User: The target is the inhibitor I9 domain-containing protein from Porphyromonas crevioricanis.

Target sequence: MAKIHPQLEQLLQTNEAKPMSVLLVMKEDSEVSSLGLQSYKTLTPNVISAILSPQEIRELSKKPEILAIEEDSEVEIL

Starting nanobody, numbered sequentially: EVQLVESGGGLVQPGGSLRLSCTTSTSISGAIVAGWYRQAPGKQRELVASILKRGSTNYADSMKGRFTISRDNARNTVFLEMNNLTTEDTAVYYCNAIFRNDYGDIDNYWGQGTQVTVSS

Co-folded model of the target and the binder:
Amino acid sequence: MAKIHPQLEQLLQTNEAKPMSVLLVMKEDSEVSSLGLQSYKTLTPNVISAILSPQEIRELSKKPEILAIEEDSEVEIL
Amino acid sequence: EVQLVESGGGLVQPGGSLRLSCTTSTSISGAIVAGWYRQAPGKQRELVASILKRGSTNYADSMKGRFTISRDNARNTVFLEMNNLTTEDTAVYYCNAIFRNDYGDIDNYWGQGTQVTVSS
Repeated sequence: MAKIHPQLEQLLQTNEAKPMSVLLVMKEDSEVSSLGLQSYKTLTPNVISAILSPQEIRELSKKPEILAIEEDSEVEIL
Repeated sequence: EVQLVESGGGLVQPGGSLRLSCTTSTSISGAIVAGWYRQAPGKQRELVASILKRGSTNYADSMKGRFTISRDNARNTVFLEMNNLTTEDTAVYYCNAIFRNDYGDIDNYWGQGTQVTVSS
């Protein structure tokens, strides 16, 4: 199965190098530090949020510790 | 304030099935992550399954395809389908949902839990 969610895959094909907010699903017992991210937020033991470029997203999708990546778009309005 | 209410727990024989429901007081479609955790007596609370806003799912390795998480945005509900239950699945199951608030911070909400008991 593709690790990059289809909706995010579409965004990556139409966006240049602009960073975007994504959610990363980690394999159980994986170390977030192994990903080399400068900035991230842990939401659950297996899900983290980060702002990443399209290149970073595609590189992360190749790592065995990453199970899925999806776009984290804003859905609520104040 | 978001409120989560679990239901569907109960007593079931080994090999049986249960479906847990978690209904939210607000639209579940706004949750960036929703999930189920469980806590057996004398053990720490552990992740069972999570589902992200766009539908990506994750399961604890010990569930090995016996459990399925899903969300029904129209009903503001997250489900956990549990099959082939064993006595080791006996626990209180908690619903969890994570929202991004208006300031960009993370708001983390938990339900009160529903008891699942697997016993012959």

Expert: All structures and effects here come from computed predictions of the complex, not from measurements.

User: The binder's Leu52, in CDR2, rests against target Leu23, Val25, Val47 and Glu70. Does the L52N mutant retain, exceed or fall short of the starting design's predicted binding?

Expert: It falls far short, and the binder can no longer be placed reliably. Polar asparagine probably suits this largely hydrophobic patch poorly.

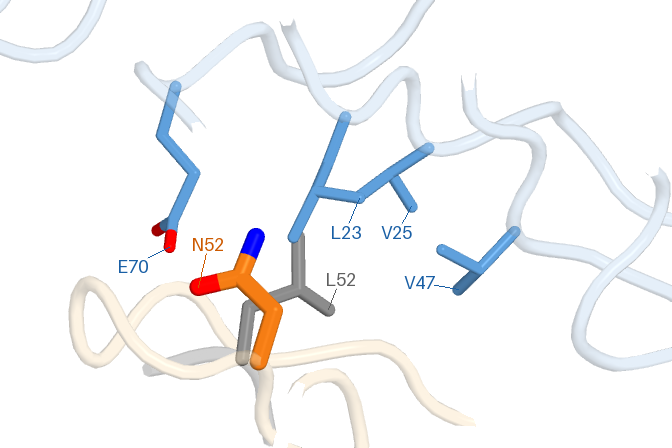
L52N laid onto the starting pose, with the old side chain gray, the new one orange, and target Leu23, Val25, Val47 and Glu70 blue. Throughout, dashed lines are the polar contacts of just the one model drawn; the text follows the consensus of the predictions, so the two can differ.

User: Say we make L52F/D102S, replacing that leucine and CDR3's Asp102, which lies near the target's like-charged Glu76. Gain, loss or no real change?

Expert: A large predicted loss, again without a dependable pose. Phenylalanine may be too bulky for the patch, but the two replacements cannot be separated.

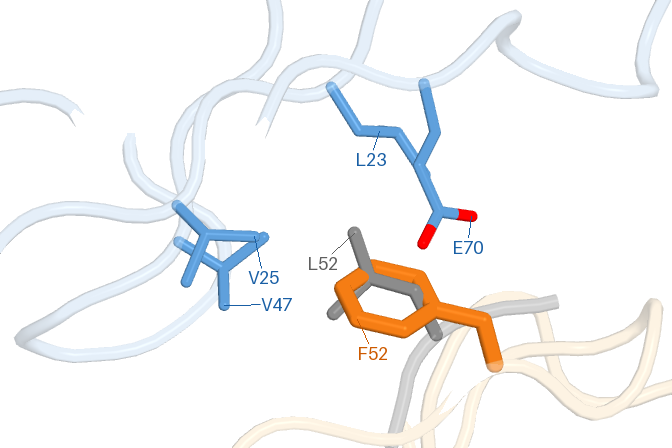
L52F beside target Leu23, Val25, Val47 and Glu70.

User: Binder Ser56 hydrogen-bonds to target Glu70, and binder Arg100 forms a salt bridge with target Asp72. Is predicted binding diminished in S56N/R100T?

Expert: Yes, diminished. Asn56 keeps the Glu70 bonds, while Thr100 makes no lasting contact. The missing salt bridge is a plausible cause, though both positions change.

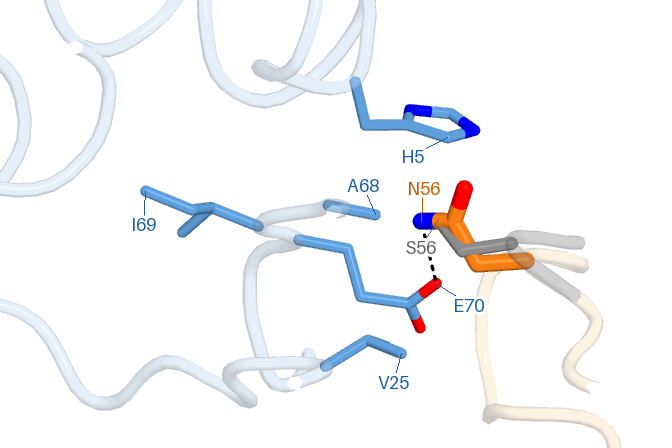
S56N near target His5, Val25 and Glu70.

User: Ser50, in the binder's CDR2, just grazes target Val47. Is S50T predicted to be the better binder?

Expert: Yes, predicted better, and it becomes the running best. Thr50 hydrogen-bonds to target Asn46, perhaps because its added methyl helps orient the hydroxyl.

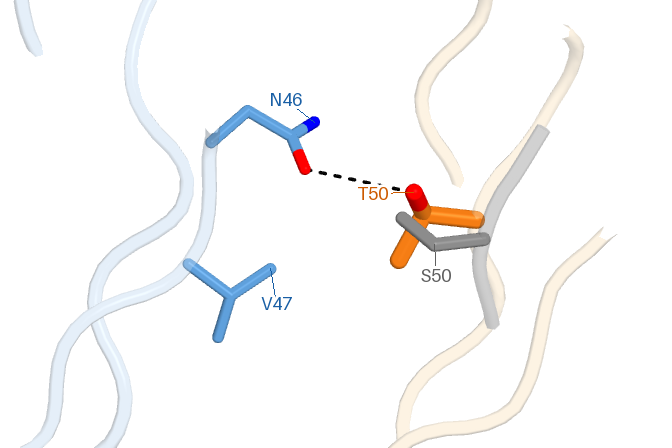
S50T with target Asn46 and Val47.

User: Binder Arg100 pairs with target Asp72 but also lies near the target's positive Lys41. What happens with R100V?

Expert: Predicted binding decreases. Val100 only brushes target Glu74 and Val75. The salt bridge apparently outweighs any repulsion from the lysine.

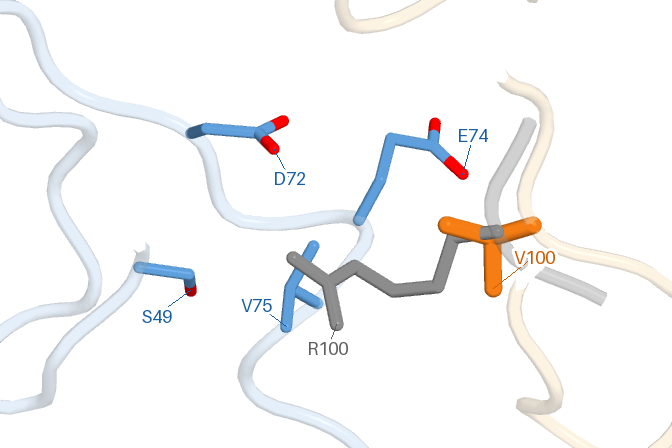
R100V near target Asp72, Glu74 and Val75.

User: The binder's Arg54, in CDR2, lies against target His5, Gln7 and Glu70, hydrogen-bonds to each, and forms a salt bridge with Glu71. Does R54T retain, exceed or fall short of the running best?

Expert: Its predicted binding falls far short. Thr54 keeps only a hydrogen bond to Glu70, and binder Lys53 and Ser56 lose their backbone bonds to that residue. Threonine is probably too small to cover this surface and steady the loop.

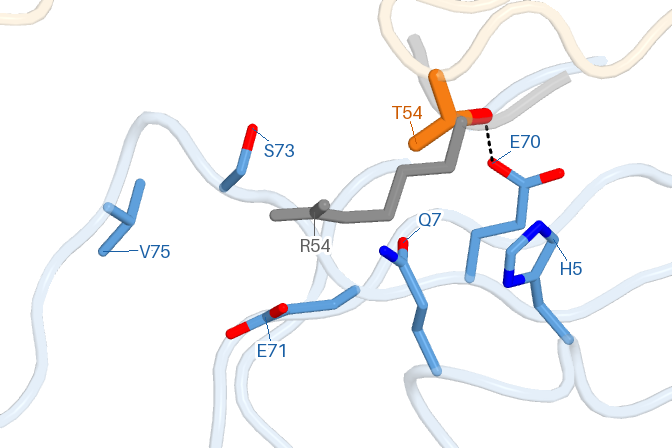
R54T among target His5, Gln7, Glu70 and Glu71.

User: Say we make N96M in the binder's CDR3, where Asn96 skims target Thr44. Gain, loss or no real change?

Expert: A predicted loss. Met96 skims Thr44 too, so its own contacts do not explain the result. Binder Thr50 loses its bond to target Asn46, which may reflect an indirect disturbance.

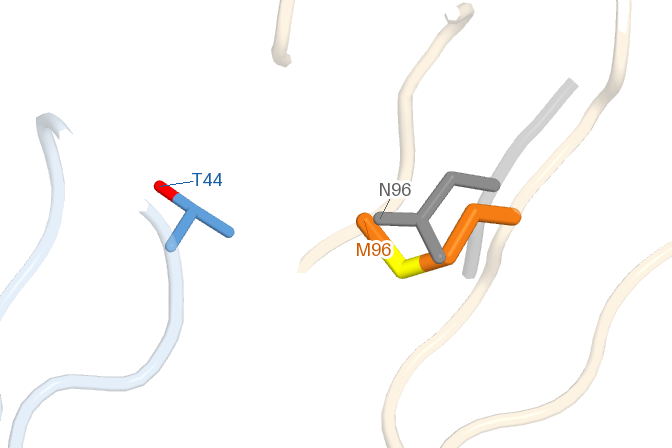
N96M beside target Thr44.

User: Binder Gly30, in CDR1, has no consistent target contact, while Arg54 has its hydrogen bonds and its salt bridge to target Glu71. Is predicted binding diminished in G30S/R54F?

Expert: No, it is enhanced, and both replacements join the running best. Ser30 makes no steady contact. Phe54 keeps the backbone bonds to target His5 and Glu70 and spreads across these, Gln7, Glu71, Ser73 and Ile77. Binder Gly55 gains a backbone bond to Glu70. Broad coverage seems able to stand in for charge, although Ser30 may also contribute.

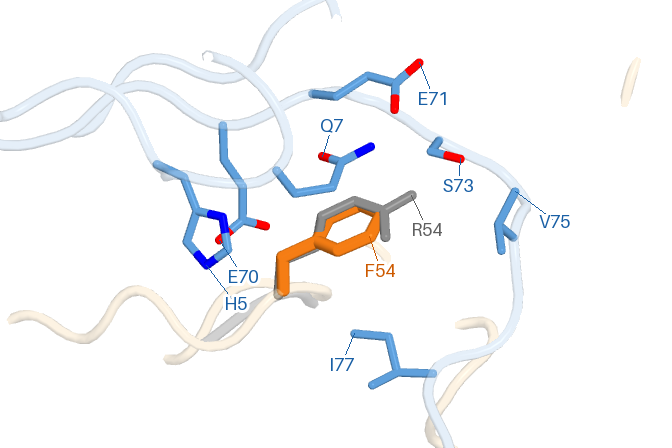
R54F among target His5, Gln7, Glu70, Glu71, Ser73 and Ile77.

User: Binder Lys53 hydrogen-bonds to the backbone of target Ser73, Glu74 and Val75, touches Ile77, and holds Glu70 through its own backbone. Is K53N predicted to bind better?

Expert: No, predicted worse. Only the Glu70 bond survives at Asn53, which is probably too short to reach the target loop as lysine does.

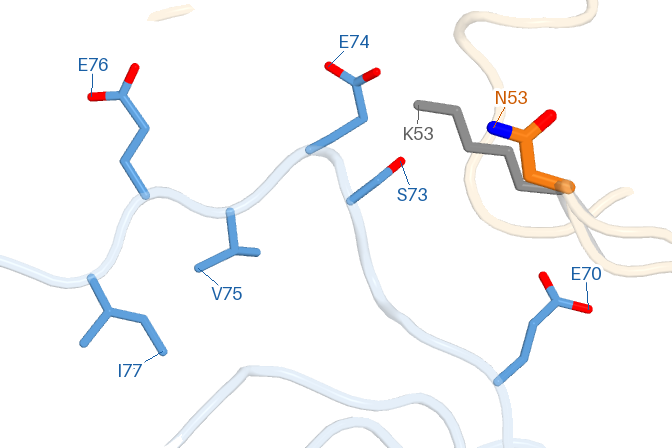
K53N near target Glu70, Ser73, Glu74, Val75 and Ile77.

User: Ile32, in the binder's CDR1, has only glancing contact with target Leu23, Leu43, Asp72 and Ser73. What happens with I32R?

Expert: Predicted binding increases, making this the running best. Arg32 forms a salt bridge with Asp72, and binder Arg100 adds one with target Glu74. This acidic loop appears to welcome another positive charge.

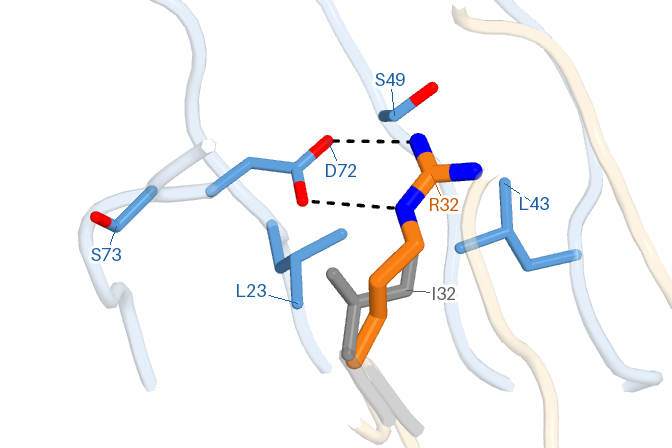
I32R with target Leu23, Leu43, Asp72 and Ser73.

User: Binder Asn58, in CDR2, touches target Val25 and hydrogen-bonds to Asn46, while CDR3's Asn108 has no regular partner. Does N58Y/N108S retain, exceed or fall short of the running best?

Expert: It is predicted to fall far short. The pose shifts, with Tyr58 against target Leu67 and Ala68 and Ser108 bonded to the backbone of target Leu43. Binder Leu52 loses target Leu23 and Val47, which may be the real cost. This mutant alone cannot assign it to either replacement.

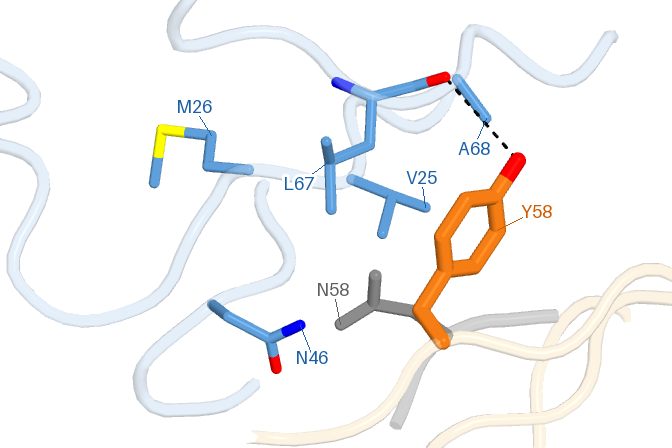
N58Y near target Val25, Asn46, Leu67 and Ala68.

User: Say we make S56T, where the binder's serine touches target Glu70 and bonds to it through backbone and side chain. Gain, loss or no real change?

Expert: No real predicted change, so Ser56 stays. Thr56 keeps both bonds, as might be expected of another small hydroxyl side chain.

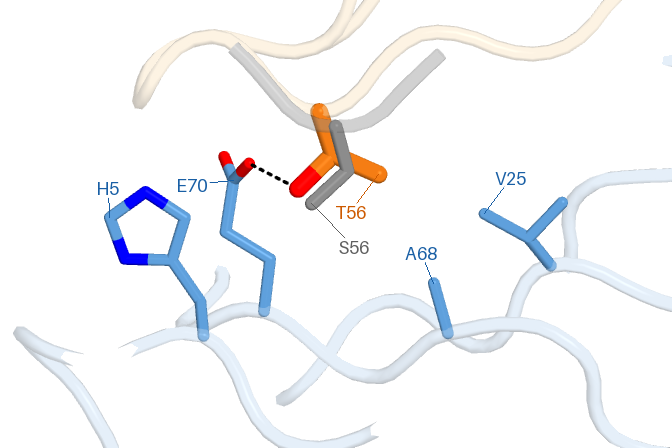
S56T near target His5, Val25 and Glu70.

User: Binder Phe54 covers target His5, Gln7, Glu70 and Ser73, and CDR3's Ile98 meets target Leu43 and Thr44. Is predicted binding diminished in F54R/I98V?

Expert: No, it is about the same, and the running best stands. Arg54 recovers its salt bridge to target Glu71, while Val98 keeps only Leu43. Either large side chain seems workable at 54, though the two replacements could offset each other.

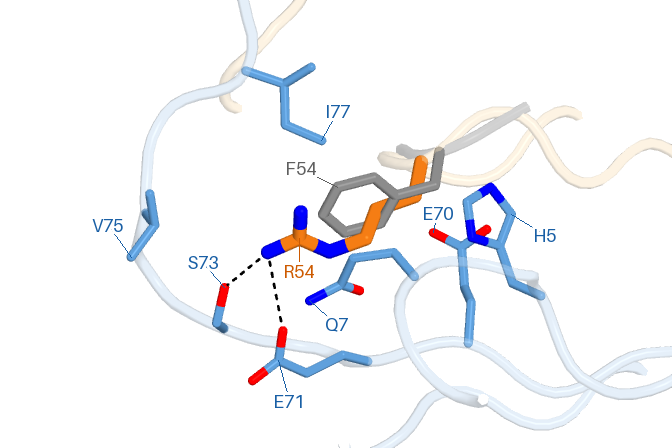
F54R among target His5, Gln7, Glu70, Glu71 and Ser73.

User: Binder Ser56 holds target Glu70, and binder Asn58 contacts target Val25 and Asn46. Is S56T/N58Y predicted to bind better?

Expert: No, predicted comparable, so neither is kept. Thr56 preserves the Glu70 bonds. Tyr58 lies against target Val25, Asn46 and Leu67 and hydrogen-bonds to Glu28, perhaps balancing the contacts that binder Val33, Leu47 and Thr50 lose.

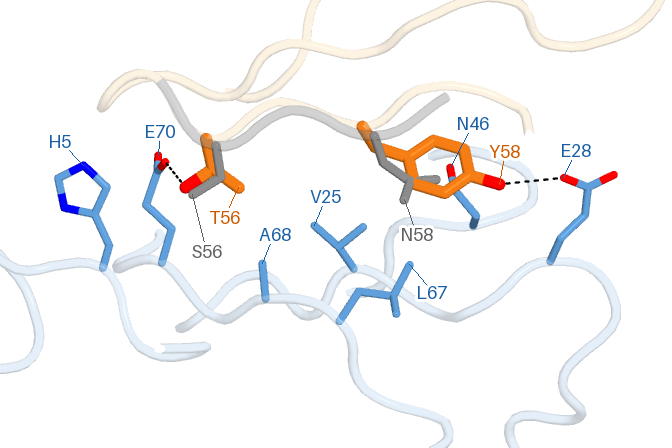
S56T/N58Y with target Val25, Glu28, Asn46, Leu67 and Glu70.

User: What happens with N58Y alone, replacing the binder asparagine that touches target Val25 and bonds to Asn46?

Expert: Predicted binding stays put, and Asn58 remains. Tyr58 again reaches target Leu67 and Glu28, while binder Thr50 loses its Asn46 bond. Since tyrosine is tolerated, the large drop with N58Y/N108S probably comes from N108S or from the combination.

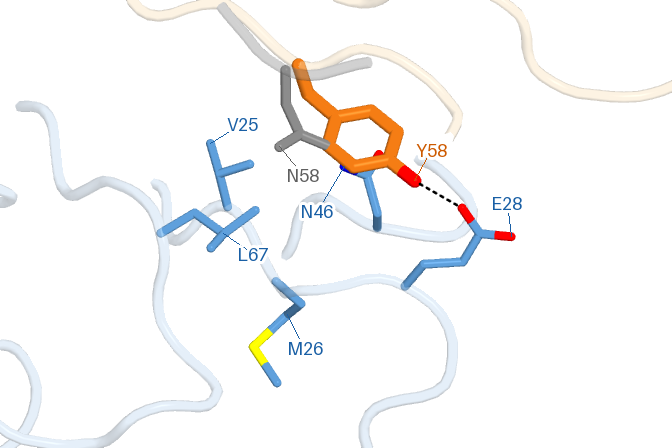
N58Y with target Val25, Glu28, Asn46 and Leu67.

User: Thr57, in the binder's CDR2, makes no stable target contact. Does T57L retain, exceed or fall short of the running best's predicted binding?

Expert: It retains it, and is not carried forward. Leu57 also finds no partner, which probably explains the indifference. Binder Thr50's bond to target Asn46 disappears here too, so that bond seems dispensable.

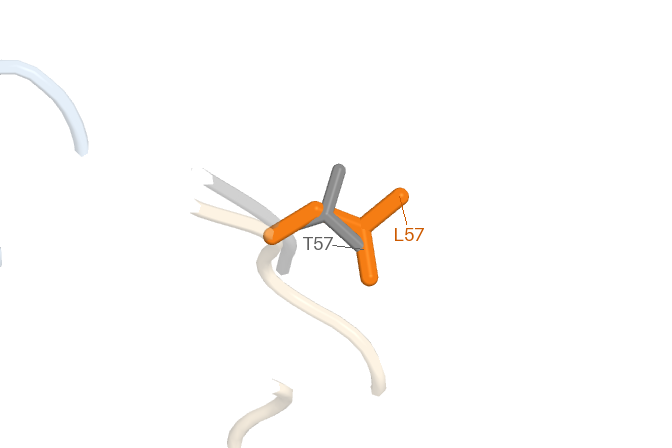
T57L, with no target residue close enough to be drawn.

User: Which design is best overall, and what does this target want from a binder?

Expert: The best carries G30S/I32R/S50T/R54F and is predicted to bind far better than the start, with a confidently modelled interface.

Final sequence: EVQLVESGGGLVQPGGSLRLSCTTSTSISSARVAGWYRQAPGKQRELVATILKFGSTNYADSMKGRFTISRDNARNTVFLEMNNLTTEDTAVYYCNAIFRNDYGDIDNYWGQGTQVTVSS

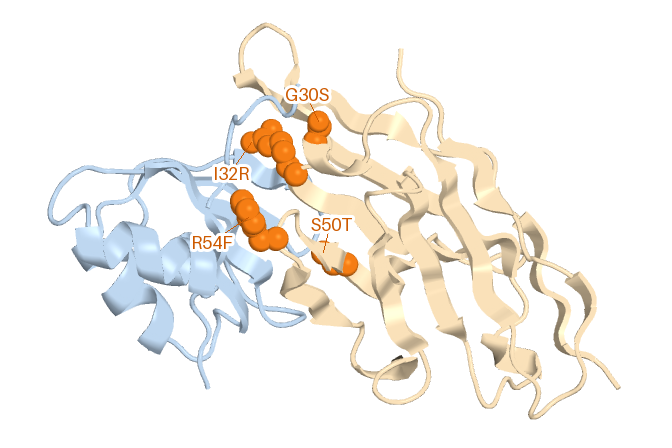
The final complex, with the target pale blue, the binder pale orange and the changed side chains as orange spheres.

The predictions favor an interface built around the binder's CDR2, whose backbone at 53 to 56 hydrogen-bonds to target Glu70. They favor leucine at 52 against target Leu23, Val25 and Val47, lysine at 53 reaching the backbone around target Ser73, and a large side chain at 54, phenylalanine or arginine, over target His5 and Gln7. Threonine is preferred to serine at 50, and either serves at 56. Outside CDR2, they favor arginines at 32 and 100 facing target Asp72 and Glu74, while binder Ile98 and Ile106 cover target Leu43. Binder positions 57 and 58 accept the larger residues tried without gain.

The predictions argue against a small polar residue at binder position 52, shortening 53 or 54, removing the charge at 100, and methionine at 96. Phenylalanine at 52 and serine at 108 also warrant caution, though each appears only alongside another replacement.